User: What surface does this 74-residue minibinder cover on its target, a DUF1579 domain-containing protein from Kineococcus?

Target: MTSFADRAGTWAGQNSFRLLATDEPRPAPASAVLGVQGPLTTLAYAWEHPTDGDQAGSLTVGPGPDDGSAVALWGDSWHQAPEAKVLTGHRDGASVTVGYDYAPGQWRWEITLTATDDGLELRMDNVPLEGDEERYAAMAARLHRT

Starting binder: VNFSEERLELIEEVAAILRPIVREELKERPGTQIEFARASSEMAKEFGLNDDEAAEVVKRILKFYRSLLKELHQ

Computed backbone of the complex, before any changes:
Amino acid sequence: MTSFADRAGTWAGQNSFRLLATDEPRPAPASAVLGVQGPLTTLAYAWEHPTDGDQAGSLTVGPGPDDGSAVALWGDSWHQAPEAKVLTGHRDGASVTVGYDYAPGQWRWEITLTATDDGLELRMDNVPLEGDEERYAAMAARLHRT
Amino acid sequence: VNFSEERLELIEEVAAILRPIVREELKERPGTQIEFARASSEMAKEFGLNDDEAAEVVKRILKFYRSLLKELHQ
């Protein structure tokens, strides 16, 4: 499991939001608190939707059953129905990527948390599993330590 | 997955019921593709469709959703 121990604390920056790949991304303030408890990384984050205002979410990530795998619990006040979701994925270097197929065979939601050289990056991709469409970032937050 | 002609008709009947609901909801506020995928899958199953049939309803609804949003965003 990728360790984020040196990233514990408070973070702030900008999120870029868009609903469709063809929309212009809308920048707005974002913030997060990253914690580490044993093998778990917790991220409580906040972002602003252009018309619906302040939103919040939570991602708790830990090691999965296989070498290099990751498991997470995710909830967000806007992106998904009121249900928390179990996500699965993997770590790769300074990143962990987890997701689920919200429309099996058709669409997948992926969340990537990256420890960058000078900060944190939280990215959420809408991933088409069929057809000619390309994956795109629906949300991309770039954060610096506060 | 292949569906019989009878099941394809039922799939489209359910999708046809859902499309105006999607249109009306998007007039009020933009919702996420995740929300509409979940809601359409749940509704299809309430009509008695199995998992594969519900997935086909979802496919038709998400195609409609994206097409409609592109029109509204012009």
């Amino acid at each position: 499991m990728t360790s984020f121990a040196d990233r514990a604390g408070t973070w702030a920056g900008q999120n870029s939001f868009r609903l469709l790949a063809t929309d212009e991304p809308r920048p707005a303030p974002a913030s997060a608190v990253l914690g580490v408890q044993g093998p778990l990384t917790t991220l409580a984050y906040a972002w602003e939707h252009p018309t619906d205002g302040d939103q919040a979410g939570s991602l708790t990530v830990g090691p999965g059953p296989d070498d290099g795998s990751a498991v997470a619990l995710w909830g967000d006040s806007w992106h998904q129905a009121p249900e928390a979701k179990v996500l699965t994925g993997h770590r790769d270097g300074a990143s962990v990527t987890v997701g689920y197929d919200y429309a099996p065979g058709q669409w997948r939601w992926e969340i990537t948390l990256t420890a960058t050289d000078d900060g944190l990056e939280l990215r959420m991709d809408n991933v088409p599993l069929e057809g000619d469409e390309e994956r795109y970032a629906a949300m991309a937050a770039r954060l610096h330590r506060t | 997955v292949n569906f019989s002609e009878e099941r394809l008709e039922l799939i489209e009947e359910v999708a046809a019921i859902l499309r105006p609901i999607v249109r009306e909801e998007l007039k009020e506020r933009p919702g996420t593709q995740i929300e509409f995928a979940r809601a359409s899958s749940e509704m299809a199953k309430e009509f008695g469709l199995n998992d594969d049939e519900a997935a086909e309803v979802v496919k038709r609804i998400l195609k409609f959703y994206r097409s409609l949003l592109k029109e509204l965003h012009q």

Reply: It covers an aromatic patch on the target's strands, formed by Y102, W107 and W109, and nearby loops carrying L19, L20, W78, H79 and several acidic residues. The binder uses helices 2 and 3 and the loop before helix 2. All structures and binding outcomes here come from computation rather than measurement.

User: In the first round, would the H73R variant bind more weakly than the starting binder, or more strongly?

Reply: More strongly, the predictions say. On helix 3, histidine's hydrogen bond to target D23 becomes a salt bridge with added packing. Arginine's dependable positive charge probably suits that carboxylate better. This variant becomes the parent sequence, the best so far, on which further substitutions are made.

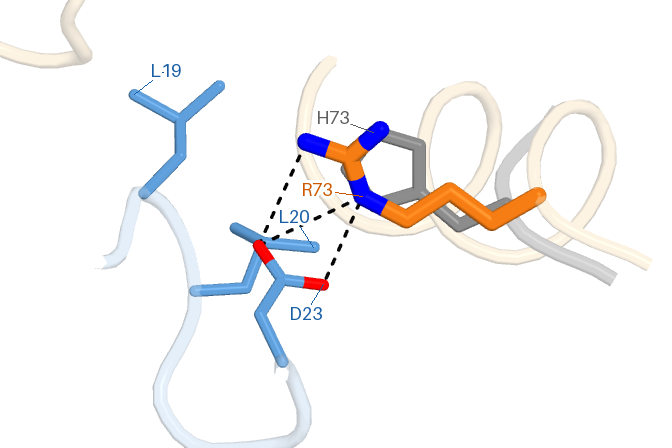
H73R beside target L19, L20 and D23, with the old side chain gray, the new one orange and target residues blue. The close-ups each come from a single predicted structure, whose polar contacts are dashed; the text goes by what most predictions agree on, which may be fewer bonds.

User: Does Q33Y+E35Y+Y65W make the binder stickier?

Reply: No, it is predicted to be far less sticky. Binder Q33 hydrogen-bonds to target Y102 and lies against W107, while binder E35 and Y65 only graze the target. With all three enlarged, no reliable binding arrangement emerges. Crowding is plausible, but no single substitution can be blamed.

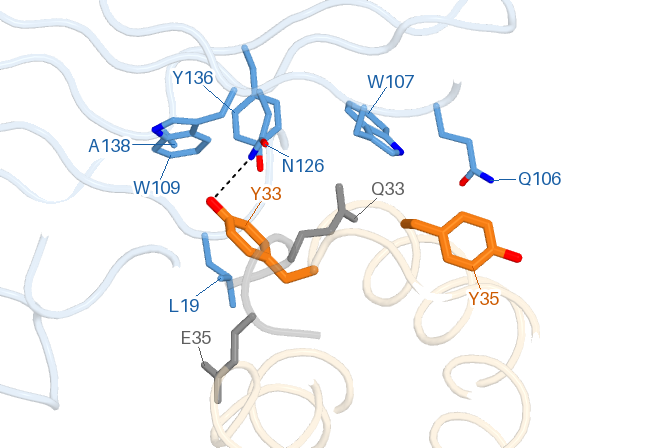
Q33Y+E35Y with target residues including W107, W109 and Y136.

User: Does G31K improve recognition of the target?

Reply: No, predicted recognition is about the same. The loop glycine skims target L19, and lysine adds only a glancing contact with W78. The parent sequence keeps glycine.

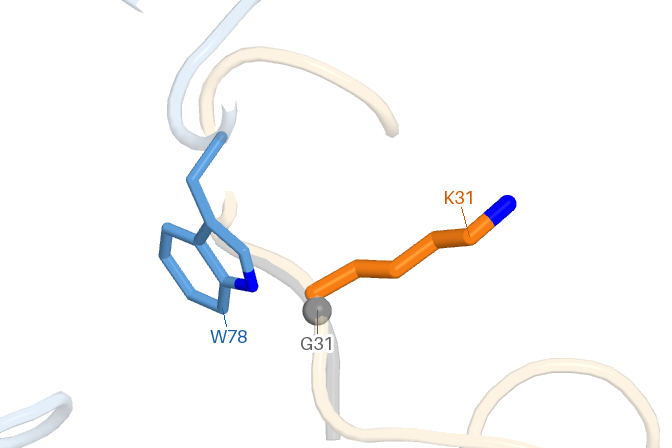
G31K near target W78.

User: Is T32S likely to strengthen binding?

Reply: Yes, stronger binding is expected. In this loop, threonine rests against target W78 and H79. Serine keeps the W78 contact and hydrogen-bonds to the H79 backbone, a bond threonine makes in the starting design but not in the current parent sequence. Dropping the methyl group may let the hydroxyl settle more easily. T32S is carried forward.

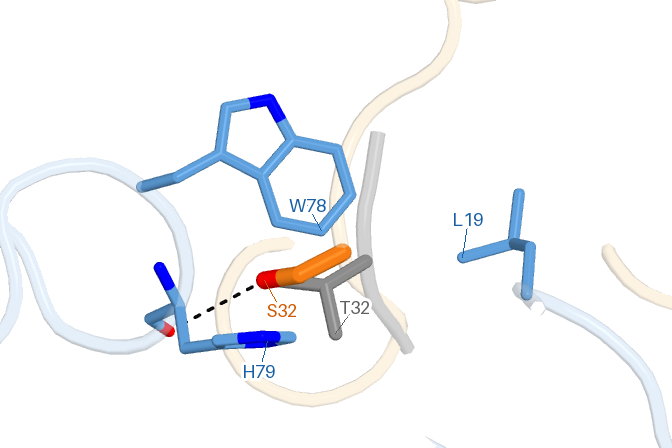
T32S with target L19, W78 and H79.

User: Can you tell me whether E35V+R38D+M43K improves or worsens binding?

Reply: Neither; it looks neutral in the predictions. Binder V35 gains contact with target Q80. Position 38 trades a salt bridge to target E83 and a hydrogen bond to the A81 backbone for a salt bridge to K85. Position 43 has no lasting contact either way. Gains and losses may cancel, and none of these substitutions is kept.

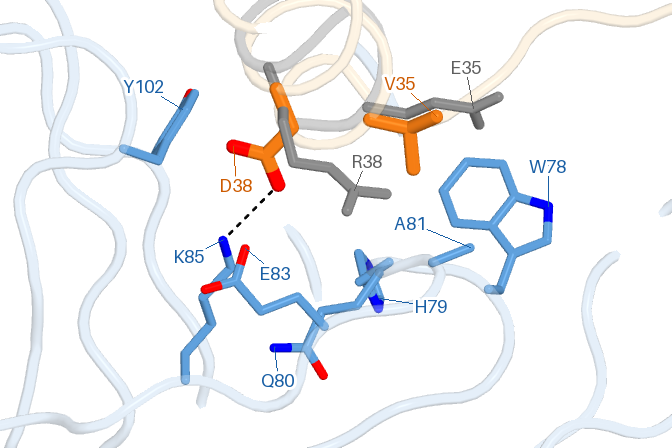
R38D+E35V with target Q80, A81, E83 and K85.

User: Is binding lower or higher after P30E+F36Y+S41Q?

Reply: Much lower, by prediction, and the binder's placement becomes uncertain. Its loop residue P30 lightly touches target D52 and its surroundings, so glutamate might be repelled there. Binder F36 and S41 have no steady target contact, though replacing them could disturb the fold.

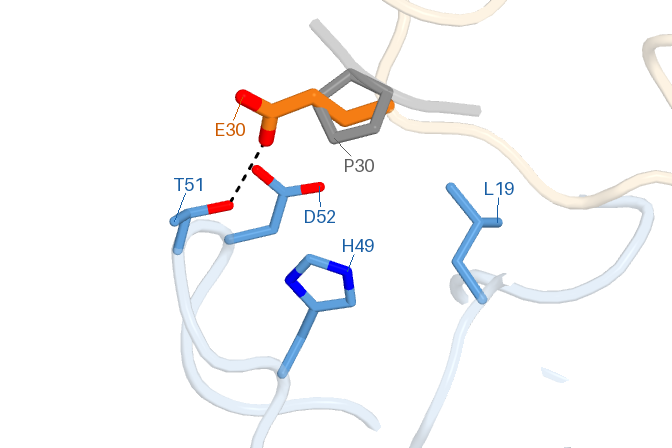
P30E near target L19, H49, T51 and D52.

User: Would K45E bind more weakly than the parent sequence, or more strongly?

Reply: Far more weakly, the predictions suggest, with no convincing bound structure. Binder K45 makes no persistent contact with the target, so contacts do not explain this. Reversing a positive charge may be unfavorable against such an acidic partner.

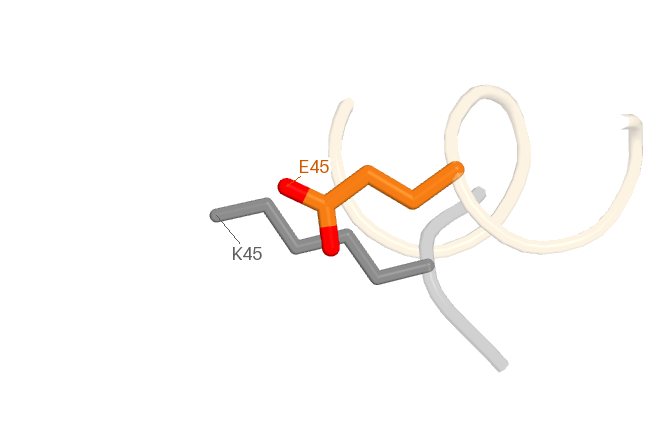
K45E, with no target residue close enough to be drawn.

User: Does L62F make the binder stickier?

Reply: No, it is modelled as much less sticky. On helix 3, leucine brushes target A103 and W107. Phenylalanine presses against Y102 and W107, but binder Q33 loses its own W107 contact. The larger ring may disrupt its neighbor's fit.

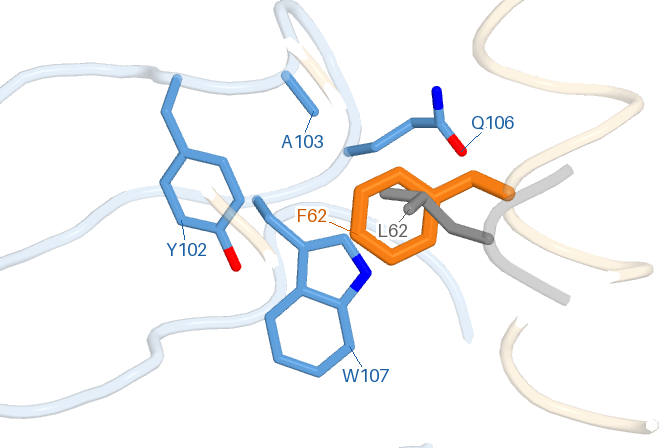
L62F with target Y102, A103, Q106 and W107.

User: Does Q33M+I34M+K59R confer better recognition?

Reply: No, predicted recognition worsens sharply. In the parent sequence, Q33 and I34 engage the target's aromatic patch, while K59 lies against target Q106 and pairs with E130. The variant cannot be placed reliably, and this round does not separate the three effects.

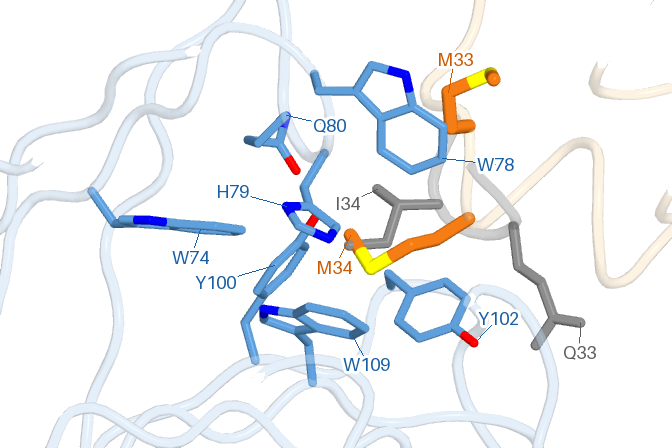
I34M+Q33M with target residues including W74, Y102 and W109.

User: Is K70R likely to strengthen binding?

Reply: No, it is expected to be neutral. On helix 3, lysine just reaches target L20, whereas arginine forms a salt bridge with E133. Binder R66 already pairs with that glutamate, so a second partner may add little. K70 stays.

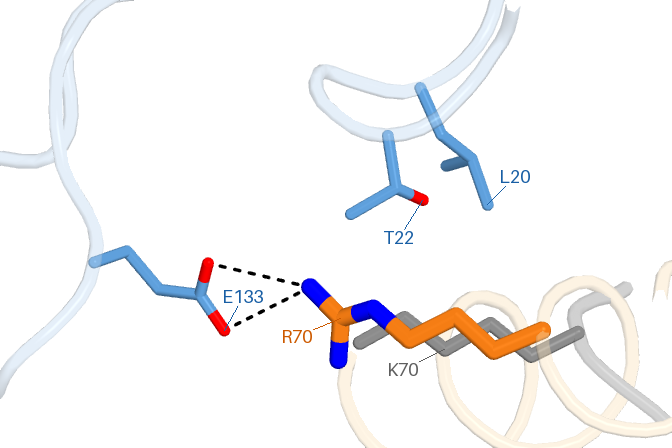
K70R with target L20, T22 and E133.

User: Does S32D improve or worsen binding?

Reply: It greatly worsens predicted binding. Aspartate hydrogen-bonds to target Q80 in place of serine's contacts with W78 and the H79 backbone. The binder shifts, its R38 losing the bond to target A81 and its L69 leaving target L19. A charged group that cannot donate a hydrogen bond seems a poor fit here.

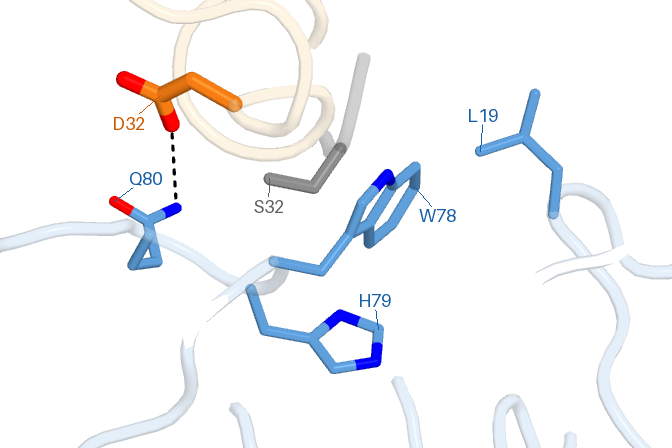
S32D with target L19, W78, H79 and Q80.

User: Is binding lower or higher after Y65K?

Reply: Computed binding is far lower. Tyrosine on helix 3 only grazes target L19, and lysine holds no contact. Yet the binder moves, and both its Q33 and R66 lose their packing against target W107. The ring may help support the binding face.

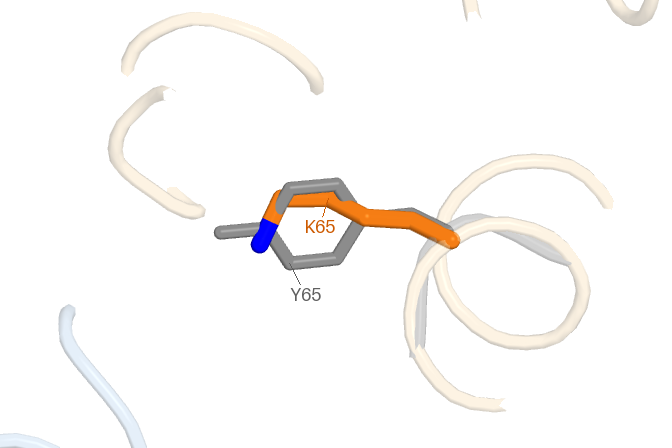
Y65K, with the old binder laid onto the new pose and no target residue close enough to be drawn.

User: Would the I34F variant bind more weakly or more strongly?

Reply: Much more weakly, according to the predictions. Isoleucine on helix 2 sits against target Y102 and W109. Phenylalanine also reaches W74, H79 and Q80, while binder R73 loses its packing against target D23. Despite touching more residues, the ring may be too bulky for the binder to seat well.

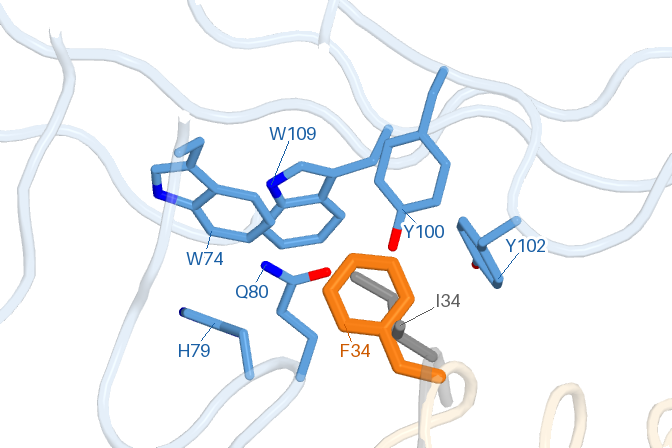
I34F among target W74, H79, Q80, Y102 and W109.

User: Does Y65L make the binder stickier?

Reply: No, it is predicted to be less sticky. Leucine gives up tyrosine's faint contact with target L19. The penalty is smaller than with lysine, perhaps because a hydrophobic side chain partly replaces the ring's structural support.

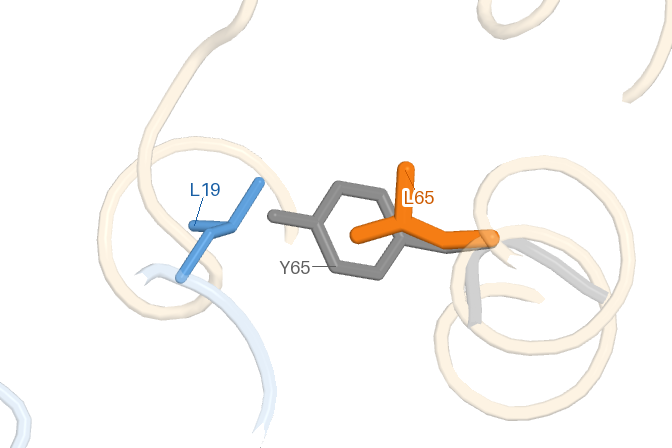
Y65L near target L19.

User: Does L10K+Q33M+E35V improve recognition?

Reply: Yes, predicted recognition improves. Binder M33 gives up glutamine's hydrogen bond to target Y102 and nestles against both Y102 and W107, as suits a flexible, nonpolar side chain. Binder V35 only skims the target but removes a negative charge, and K10 on helix 1, like the leucine before it, has no steady contact. Elsewhere, binder R38 gains a hydrogen bond to the target's Q80 backbone, while R73 loses packing against target D23. No substitution earns the credit alone, and all three enter the parent sequence.

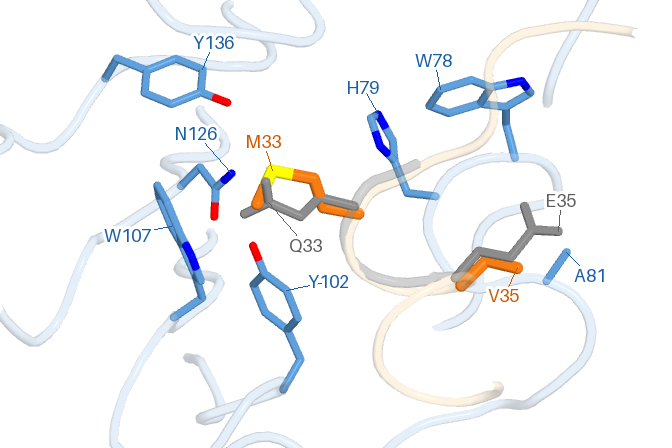
Q33M+E35V with target W78, H79, A81, Y102 and W107.

User: Is I34L+E42V+R66N likely to strengthen binding?

Reply: No, it is expected to weaken it greatly. Binder L34 keeps target Y102 and W109 but exchanges W74 for H79. E42V removes a like charge near target E83, while R66N loses both the packing against target W107 and the E133 salt bridge. The binder shifts, and its R38 loses its bonds to the target backbone. These losses probably outweigh any relief from repulsion.

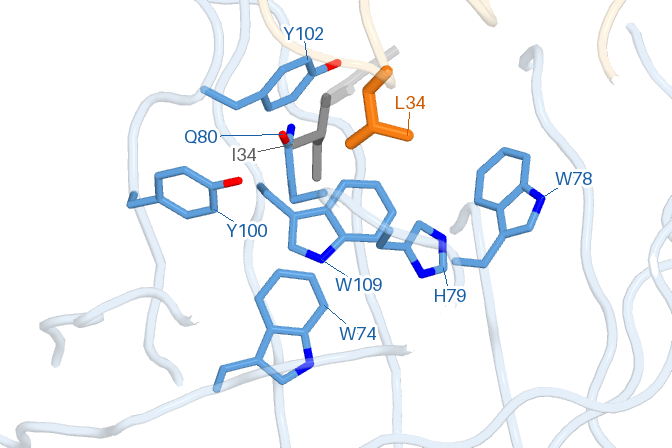
I34L with target W74, H79, Y102 and W109.

User: Can you tell me whether R29W+K59H+R66A improves or worsens binding?

Reply: It worsens modelled binding severely, leaving no dependable complex. Binder R29, in the loop, and K59 and R66, on helix 3, form salt bridges with target D52, E130 and E133 respectively. Removing them together probably costs much of the electrostatic attraction, though their separate shares are unknown.

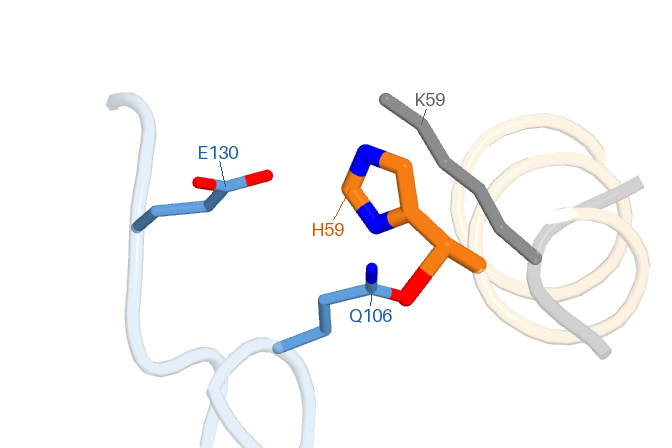
K59H beside target Q106 and E130.

User: Is binding lower or higher after S32I?

Reply: Far lower, by prediction, with no trustworthy bound position. Isoleucine has no hydroxyl to offer the target's H79 backbone, and its branched bulk probably crowds W78. Serine stays.

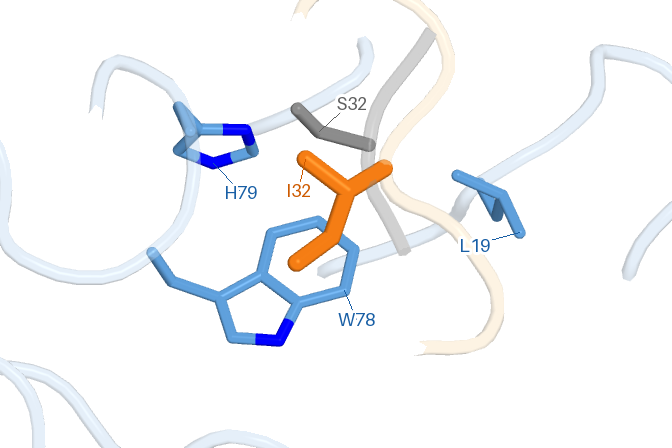
S32I laid onto the earlier design's pose, with target L19, W78 and H79.

User: Which design is best overall, and what does this target want from a binder?

Reply: The best carries L10K+T32S+Q33M+E35V+H73R and is predicted to bind far better than the starting design.

Final binder: VNFSEERLEKIEEVAAILRPIVREELKERPGSMIVFARASSEMAKEFGLNDDEAAEVVKRILKFYRSLLKELRQ

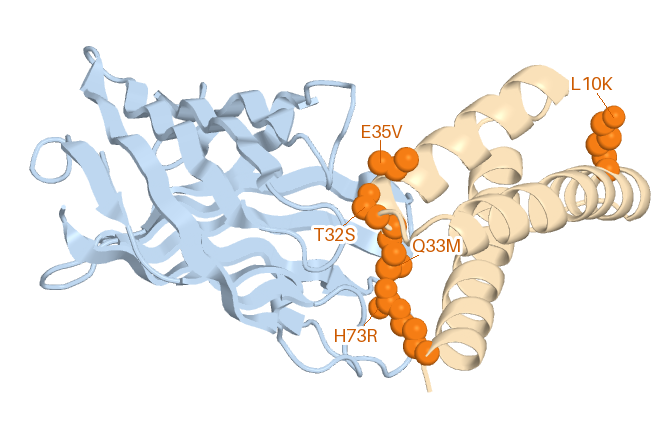
The whole final complex, with the target pale blue, the binder pale orange and side chains that differ from the start as orange spheres.

The predictions favor a closely fitted nonpolar center. Binder M33, I34, A37 and L62 together cover target W74, Y102, W107 and W109, although methionine's benefit appears only alongside other substitutions. At binder position 32, the preference is for a small hydroxyl side chain that fits beside target W78 and bonds to the H79 backbone. Tyrosine fares best of the residues tried at 65, despite making little direct contact.

Around that center, they favor long, positive side chains facing the target's acidic loops: binder R29 with target D52, R38 with E83, K59 with E130, R66 with E133 and R73 with D23. Of these, only R73 has its contribution isolated.

They disfavor phenylalanine at binder positions 34 and 62, aspartate or isoleucine at 32, lysine or leucine at 65, charge reversal at 45, and removing several salt bridges at once. Extra contacts alone do not ensure better predicted binding, especially when they come at the cost of existing ones.